# Designing a nanobody against pyrroline-5-carboxylate reductase

The target is pyrroline-5-carboxylate reductase from Clostridia, possibly a single domain of it: MITKKIGIIGCGNMGGAILYGALESGIITCEQAYVYDINPAMMDKAEKWGVNLAKSDADVCQKSDIVLLAVKPQNAAEALSQCQKELDGKAMMSIVAGVTVERLRNMIDGLPRILRIMPNTPAMVFEGAFALCSDNDFTEEELDAAKSICEAIGIVELVPEHLIDAVCGLSGGGPAYAAMFIEAMADGGVKQGLPRATAYRLAAQTCLGTAKMILEKGIHPGQLKDMVTSPGGTTIEGCEALERGGMRYAVIDCINAGTEKSKRL

The starting nanobody, numbered sequentially along its chain: DVQLVESGGGVVQPGGSLRLSCVASGYLFSISEMGWYRQAPGKEREKVAHIYINGITLYADSAKGRFTISRDESKNTVYLQMNSLRPEDTAAYYCRAHNSKTKVDYWGQGTLVTVSS

Backbone model:
């Protein structure tokens, strides 16, 4: 489907997941992909997928039409210093946490087209939440390619860059908050006599299925809650207990805290 | 079940205007990105305009400045306002609904636009 050559700078957990998902879905072939990572173990991983192993960051950029920058924030300047000329006129997708388009431009002498992307950790199991900045200078074809790559391992939303800190607070940190919720559900189940492993599996599947109803069937969360809370039943008692515990405000404030921290990075 | 119905096509002189409509059935509208595509005889189908659930719009270069996509939540309808029409805009126009979660695309039957003097 995509005819462009795709370069990957940084093939760790997220960069690797994006590459693997794009290959597995068939939207690119291994012949179209070029990978470099300073860590030999990551190059070994990429080799097993049959992609082209580049010799350097510059080599990736030279051989590619679209380059994914997937290094840790502290390594972005060094990685980009290695491929200044080779990025001129290229499209660059960045998933580097906390680094704005303006900061990326300040690290590069050339004039790449830049698309900032905020992913999240569940992309590693093909359930990512990807925010693509609407503030980008990708061509229509380049943006379609980027969207298809991200949709191979998650969902895609376009958001303006000034809202990316809110995305960080919501879906960036959200996996941790969801994990804490699942753990608490499982503790409740164990208190009621369920084996620990059973409680974790039922709690995780309940959250997964509930989210799937919302995303795939368009069911409003409030309507979903009403559907499962029969008059005088057990579920309404649980809902009341959550209200007494202040669950709604705790979650709102959790997102506030993560968002405010993101703004200070 | 799931249904997209286009309307508003017709014959218009160069420089004229048309407004295309696409009504989406059921829950599809609230969970879908919407778009307009076109296909001229003997050519491949091409994107014209796209609108996200949050209202952000994207346009093909050929449509920028002349066409406007919009969505009306109360009517489950997406529109394409086409101004300053040219003979090269002659095509069948198709409505597309795309769900990012399922990756499933739904297409309408198309509505014909002819721009001729």
């Amino acid at each position: 489907m995509i005819t462009k050559k795709i370069g990957i700078i940084g093939c760790g957990n997220m960069g690797g997941a994006i590459l693997y998902g794009a290959l597995e879905s068939g939207i690119i072939t291994c012949e179209q992909a070029y990978v470099y990572d300073i860590n030999p173990a990551m190059m070994d991983k990429a080799e097993k997928w049959g992609v082209n192993l580049a010799k350097s960051d510059a080599d990736v950029c030279q051989k590619s039409d679209i380059v994914l920058l997937a290094v840790k924030p502290q390594n972005a300047a060094e990685a980009l210093s290695q491929c200044q000329k080779e990025l001129d006129g290229k499209a660059m997708m960045s998933i580097v946490a906390g680094v704005t388009v303006e900061r990326l431009r300040n690290m590069i002498d050339g004039l790449p087209r830049i698309l900032r992307i905020m992913p999240n950790t569940p992309a590693m199991v093909f359930e990512g939440a990807f925010a693509l900045c609407s503030d980008n200078d990708f061509t229509e074809e380049e943006l379609d390619a980027a969207k298809s790559i991200c949709e191979a391992i998650g969902i895609v939303e376009l958001v303006p860059e000034h809202l990316i800190d809110a995305v960080c607070g919501l879906s960036g940190g959200g996996p941790a908050y969801a994990a804490m919720f699942i753990e608490a559900m499982a503790d409740g189940g164990v208190k009621q006599g369920l084996p620990r492993a059973t409680a974790y599996r039922l709690a995780a599947q309940t959250c997964l299925g509930t989210a799937k109803m919302i995303l795939e069937k368009g069911i409003h969360p409030g309507q979903l809650k009403d559907m499962v809370t029969s008059p005088g039943g057990t579920t309404i008692e649980g809902c009341e207990a959550l209200e007494r515990g202040g669950m709604r405000y705790a979650v709102i404030d959790c997102i506030n805290a993560g968002t405010e921290k993101s703004k200070r990075l | 079940d799931v249904q997209l119905v286009e309307s508003g096509g017709g014959v218009v002189q160069p420089g004229g205007s048309l407004r295309l409509s696409c009504v989406a059935s059921g829950y599809l509208f609230s969970i879908s990105e919407m778009g307009w595509y076109r296909q001229a005889p003997g050519k491949e189908r091409e994107k014209v305009a796209h609108i996200y659930i949050n209202g952000i719009t994207l346009y093909a270069d050929s449509a920028k400045g002349r066409f406007t996509i919009s969505r009306d939540e109360s009517k489950n309808t997406v529109y394409l306002q086409m101004n300053s029409l040219r003979p090269e805009d002659t095509a069948a126009y198709y409505c597309r609904a795309h769900n990012s979660k399922t990756k499933v695309d739904y297409w309408g039957q198309g509505t014909l636009v002819t721009v001729s003097s």

Every structure and binding outcome here comes from computation, and none from experiment.

## The CDR loops and the target's charged helices

Is Y27D+Y52L+K103Q an upgrade?

No, it is predicted to be a large downgrade. In the starting binder, Y27 rests against target K217, Y52 against target K147 and L158, and K103 hydrogen-bonds to the backbone of target E151 and G154. The variant has no reliable pose, so the harm cannot be traced to a particular contact. The starting design remains the running best.

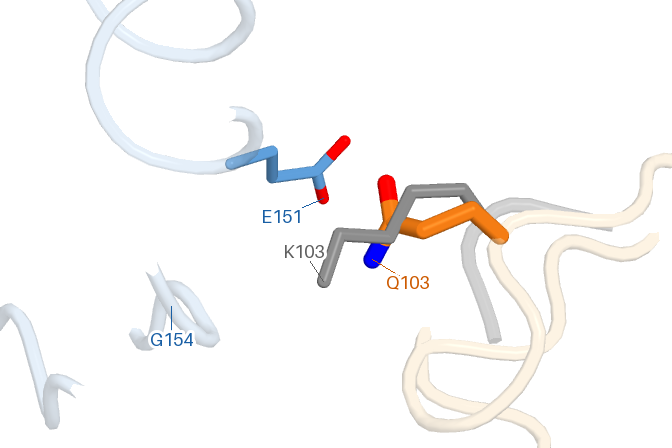
K103Q is overlaid on the earlier pose near target E151 and G154, with the old side chain gray, the new one orange and target residues blue. Only one of the repeated predictions is pictured each time, with dashes for its possible hydrogen bonds; the description keeps to bonds found in a majority of the models.

Is N99H+K101Y a gain or a loss for binding?

It is a predicted gain, and both changes carry forward. Binder N99 only grazes target L215, whereas H99 lies against target E216 and hydrogen-bonds to its backbone. At binder position 101, a salt bridge to target E127 becomes a hydrogen bond, while packing against target I155, L215 and E216 persists. Binder I31 also reaches target G218, although binder S100 loses its hold on target E151, I155 and V156.

Tyrosine may suit this patch by offering a broad ring with a polar tip, but either change could account for the gain.

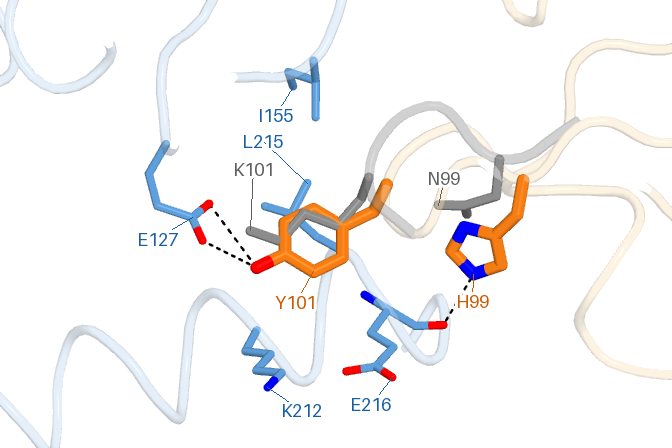
K101Y and N99H are shown with target E127, I155, K212, L215 and E216.

Would swapping the running best for the Y27R+K103F variant improve our hit?

No, the prediction is a setback. Binder R27 gives up packing on target K217 for a hydrogen bond to target Q223. Binder F103 touches target E151, G154 and I155, but its ring cannot replace lysine's hydrogen bonds to the backbone. Either trade may be the costly one.

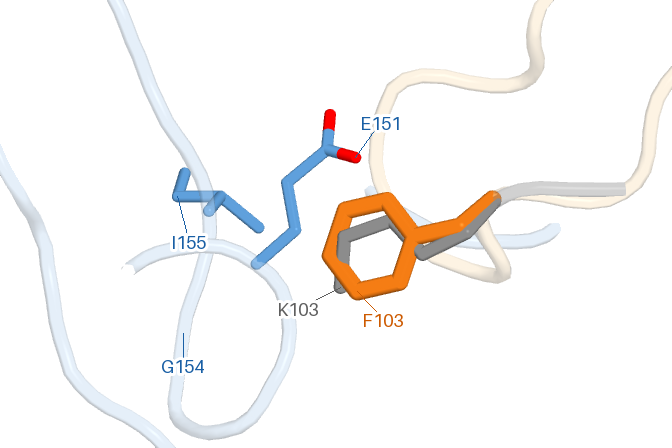
K103F is shown with target E151, G154 and I155.

Is H98R+Y101K an upgrade?

No, it is modelled as a severe downgrade. Binder R98 replaces histidine's hydrogen bond and packing at target E151 with a salt bridge, and binder K101 restores the bridge to target E127. Pairing charges carries a cost in shed water, which may be why these bridges fail to make up for the lost rings.

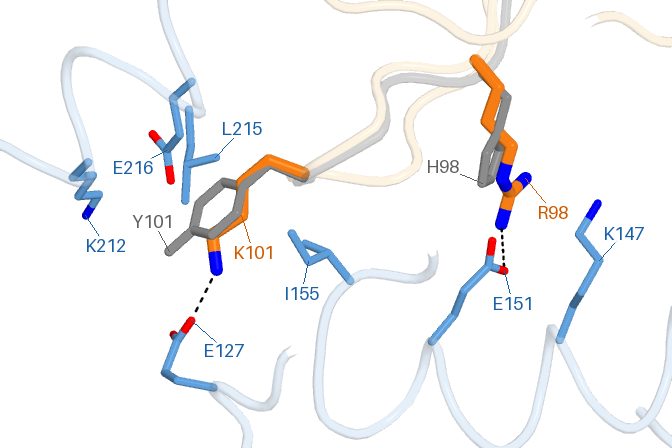
Y101K and H98R appear among target E127, K147, E151, I155, L215 and E216.

## CDR2, the target's L158 strand and the patch around E127

Does H50N+Y52M+Y59F amount to a gain or a loss?

It is seemingly a gain in predicted binding, and this variant becomes the running best. Binder N50 drops histidine's faint contact with target K147. Binder M52 keeps tyrosine's packing on target L158 but leaves K147, and binder F59 merely brushes target E140, as Y59 does.

Elsewhere, binder L58 gains packing on target L158, while target E140 gains packing from binder K47 and a hydrogen bond from the backbone of binder D61. A flexible methionine may help this face settle, though its share cannot be separated from the others.

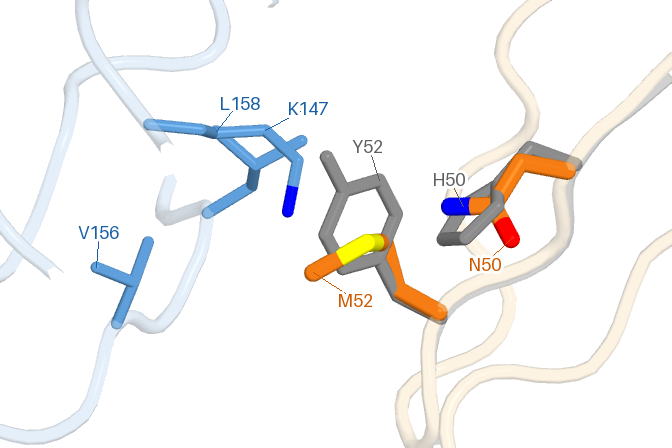
Y52M and H50N are shown with target K147, V156 and L158.

Would adopting F59Y+Y101K improve the running best?

No, a large setback is predicted. Binder position 59 hardly reaches target E140 with either ring. Binder K101 forms a salt bridge with target E127 and touches target I155, but loses tyrosine's packing on target E127 and K212. Binder S100 regains a hydrogen bond to the backbone of target V156. The contacts make Y101K the likelier cause, without isolating it.

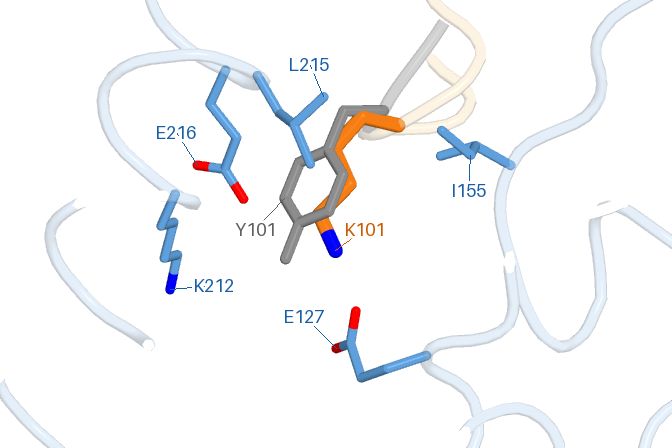
Y101K is shown with target E127, I155, K212, L215 and E216.

Is Y27R+I56Y+T102D an upgrade?

No, it computes as a steep downgrade. Binder R27 stays against target K217 and adds a hydrogen bond to the backbone of target E216. Binder Y56 meets target S134 instead of L158, and binder D61 loses its backbone bond to target E140. Where binder T102 packs against target E216, D102 brings a like charge close. Repulsion and lost hydrophobic contact are both plausible costs.

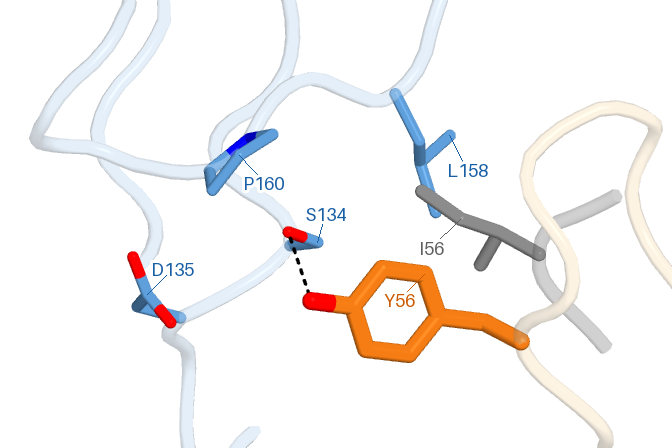
I56Y is shown with target S134, D135, L158 and P160.

## Around target K147, E151 and L158

Would you call H98S+Y101K a gain or a loss?

It is a heavy predicted loss. The changes remove the binder histidine that bonds to target E151 and the tyrosine that spans target E127, K212, L215 and E216. Serine may be too short to stand in for histidine, but no dependable pose emerges to show the new contacts.

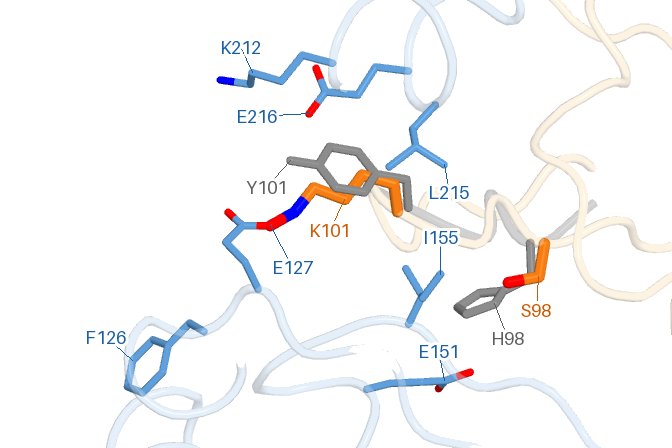
Y101K and H98S appear with target F126, E127, E151, I155, K212, L215 and E216.

Would the E33R+I56F+S100I variant improve our hit?

No, it is expected to be a major setback. In the running best, binder E33 pairs with target K147 while lying near target E151, binder I56 contacts target L158, and binder S100 skims target I155. Arginine could relieve repulsion from E151 only to repel K147. That remains conjecture, since the variant cannot be placed with confidence.

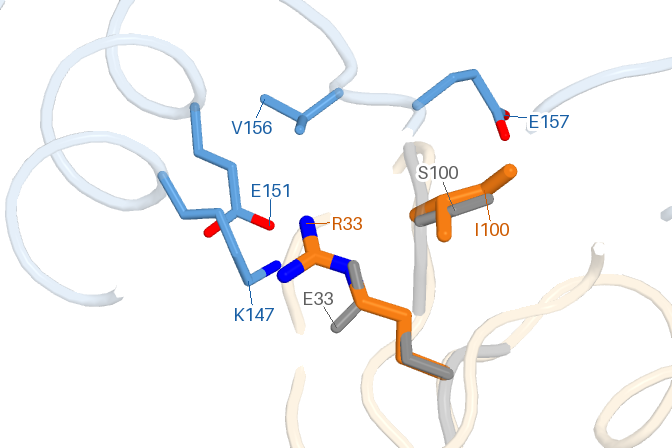
E33R and S100I are overlaid on the earlier pose beside target K147, E151, V156 and E157.

Is M52Y+N54D an upgrade?

No, the prediction is a sharp downgrade. Binder Y52 keeps contact with target L158 and regains target K147. Binder D54 loses asparagine's hydrogen bond to the L158 backbone, while binder L58 leaves L158 and binder D61 loses its bond to target E140. Aspartate lacks asparagine's amide donor, which may explain the missing bond at 54, and the returning tyrosine may also unsettle this face.

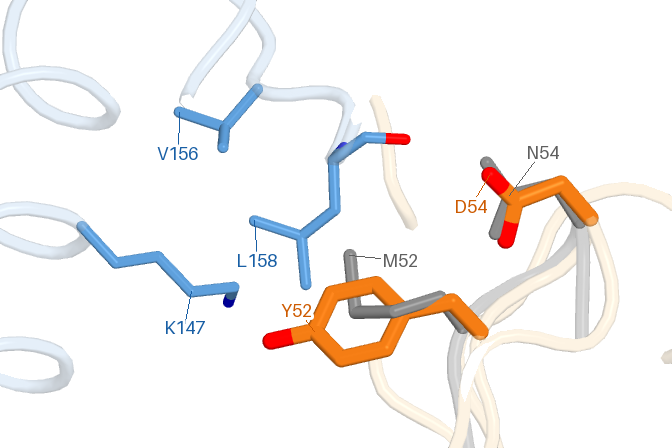
M52Y and N54D are shown with target K147, V156 and L158.

## The CDR3 tip and its flanking contacts

Is Y27N+L58V+Y101F a gain or a loss for binding?

It is modelled as a large loss. Binder F101 retains much of tyrosine's packing but has no hydroxyl to bond with target E127. The shorter binder V58 touches target E140 instead of K147 and L158. Binder N27 stays against target K217 and adds a bond to its backbone.

Binder F29 and S30 gain contacts around target L215, while binder I31 leaves target G218 and binder D61 leaves target E140. The new contacts apparently do not repay those surrendered.

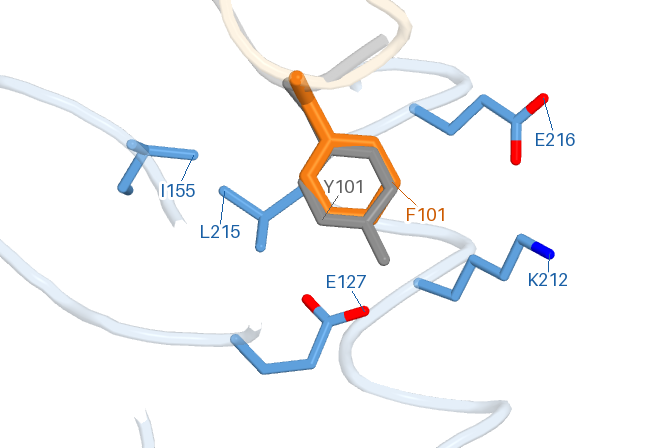
Y101F is shown with target E127, I155, K212, L215 and E216.

Would switching to I56H+H98R+Y101W improve the running best?

No, it is a severe computed setback. The binder's I56, H98 and Y101 engage target L158, E151 and E127 respectively. Histidine is more polar than isoleucine, and the other replacements are larger than the residues they displace. Poor fit is possible, but the pose is too uncertain to explain the result.

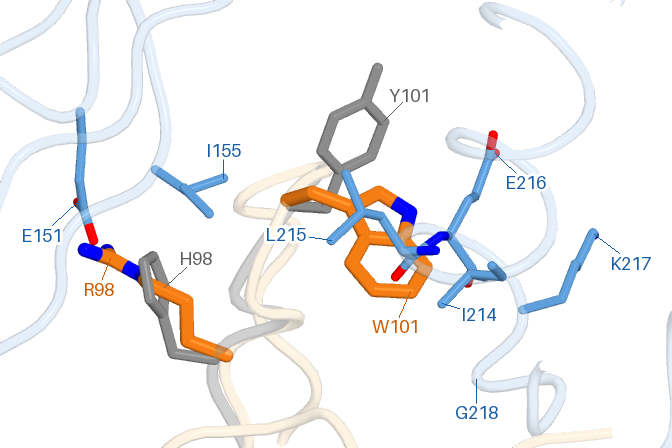
Y101W and H98R are overlaid on the earlier pose near target E151, I155 and I214 through G218.

Is E33Q+F59Y+H99Y an upgrade?

No, a large downgrade is predicted. Binder Q33 lacks the charge that pairs E33 with target K147, and binder Y99 may not reproduce histidine's bond to the backbone of target E216. Binder F59 has only a glancing contact with target E140 to lose. Without a trustworthy pose, the cause stays open.

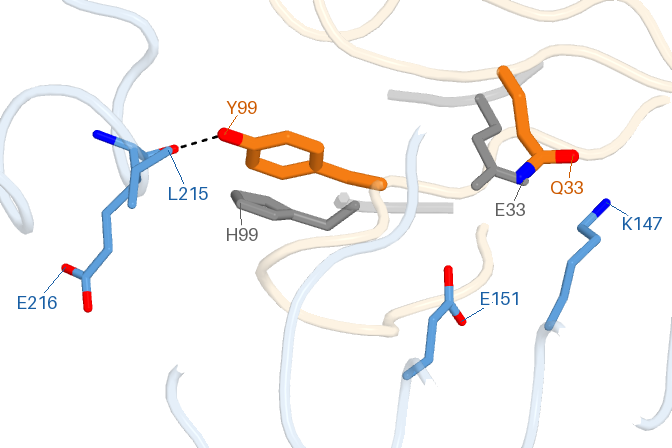
H99Y and E33Q are shown with target K147, E151, L215 and E216.

Does L58A+S100G+Y101L bring a gain or a loss?

It brings a substantial predicted loss. Alanine trims away the binder side chain that reaches target K147 and L158. Glycine may loosen CDR3 where binder S100 grazes target I155, and leucine cannot make binder Y101's hydrogen bond to target E127. These are chemical inferences, as the variant's placement is unresolved.

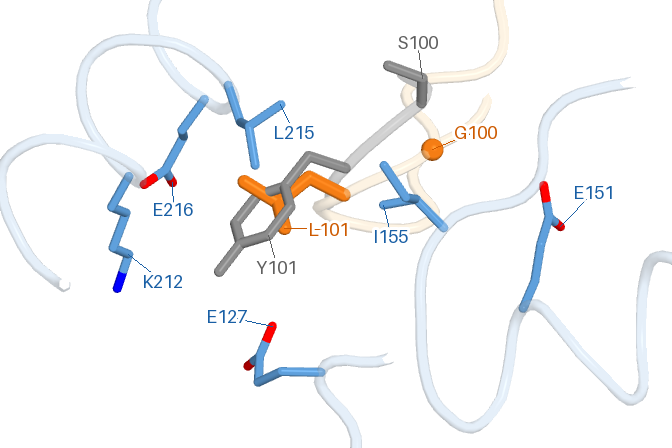
Y101L and S100G appear with target E127, E151, I155, K212, L215 and E216.

## The whole interface

The best design overall carries N99H+K101Y and H50N+Y52M+Y59F. It is predicted to bind better than the start, with moderate confidence in its interface.

Its sequence is: DVQLVESGGGVVQPGGSLRLSCVASGYLFSISEMGWYRQAPGKEREKVANIMINGITLFADSAKGRFTISRDESKNTVYLQMNSLRPEDTAAYYCRAHHSYTKVDYWGQGTLVTVSS

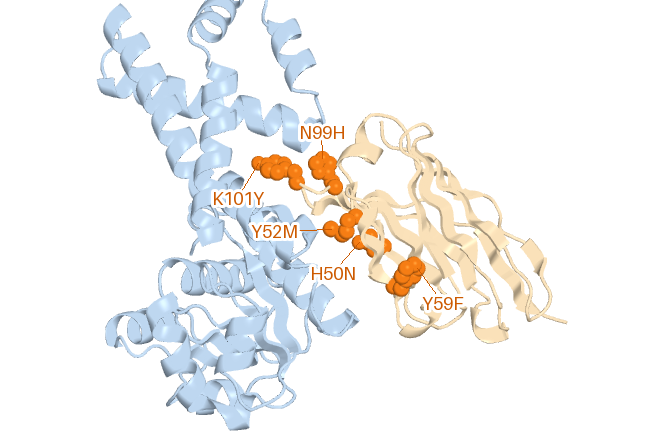
The final complex shows the target in pale blue and the binder in pale orange, with side chains that differ from the start as orange spheres.

Because every trial combines changes, preferences at single positions are inferred. In CDR3, the predictions favor rings that both pack and hydrogen-bond: binder H98 at target E151, H99 at target E216, and Y101 between target E127 and the helix bearing K212, L215 and E216. They also favor keeping binder K103 as a donor to the backbone of target G154, and an uncharged binder T102 beside target E216.

Around target L158, they favor nonaromatic hydrophobic side chains at binder M52, I56 and L58, with binder N54 bonding to the target backbone. Binder Y27 against target K217 appears worth keeping, as do the salt bridges from binder E33 to target K147 and from binder K47 to target E140 and D144.

The predictions disfavor variants that trade the binder's CDR3 rings for positive charges, replace Y101 with a side chain lacking its hydroxyl, shorten L58, remove the charge of E33, or put aspartate at binder position 54 or 102.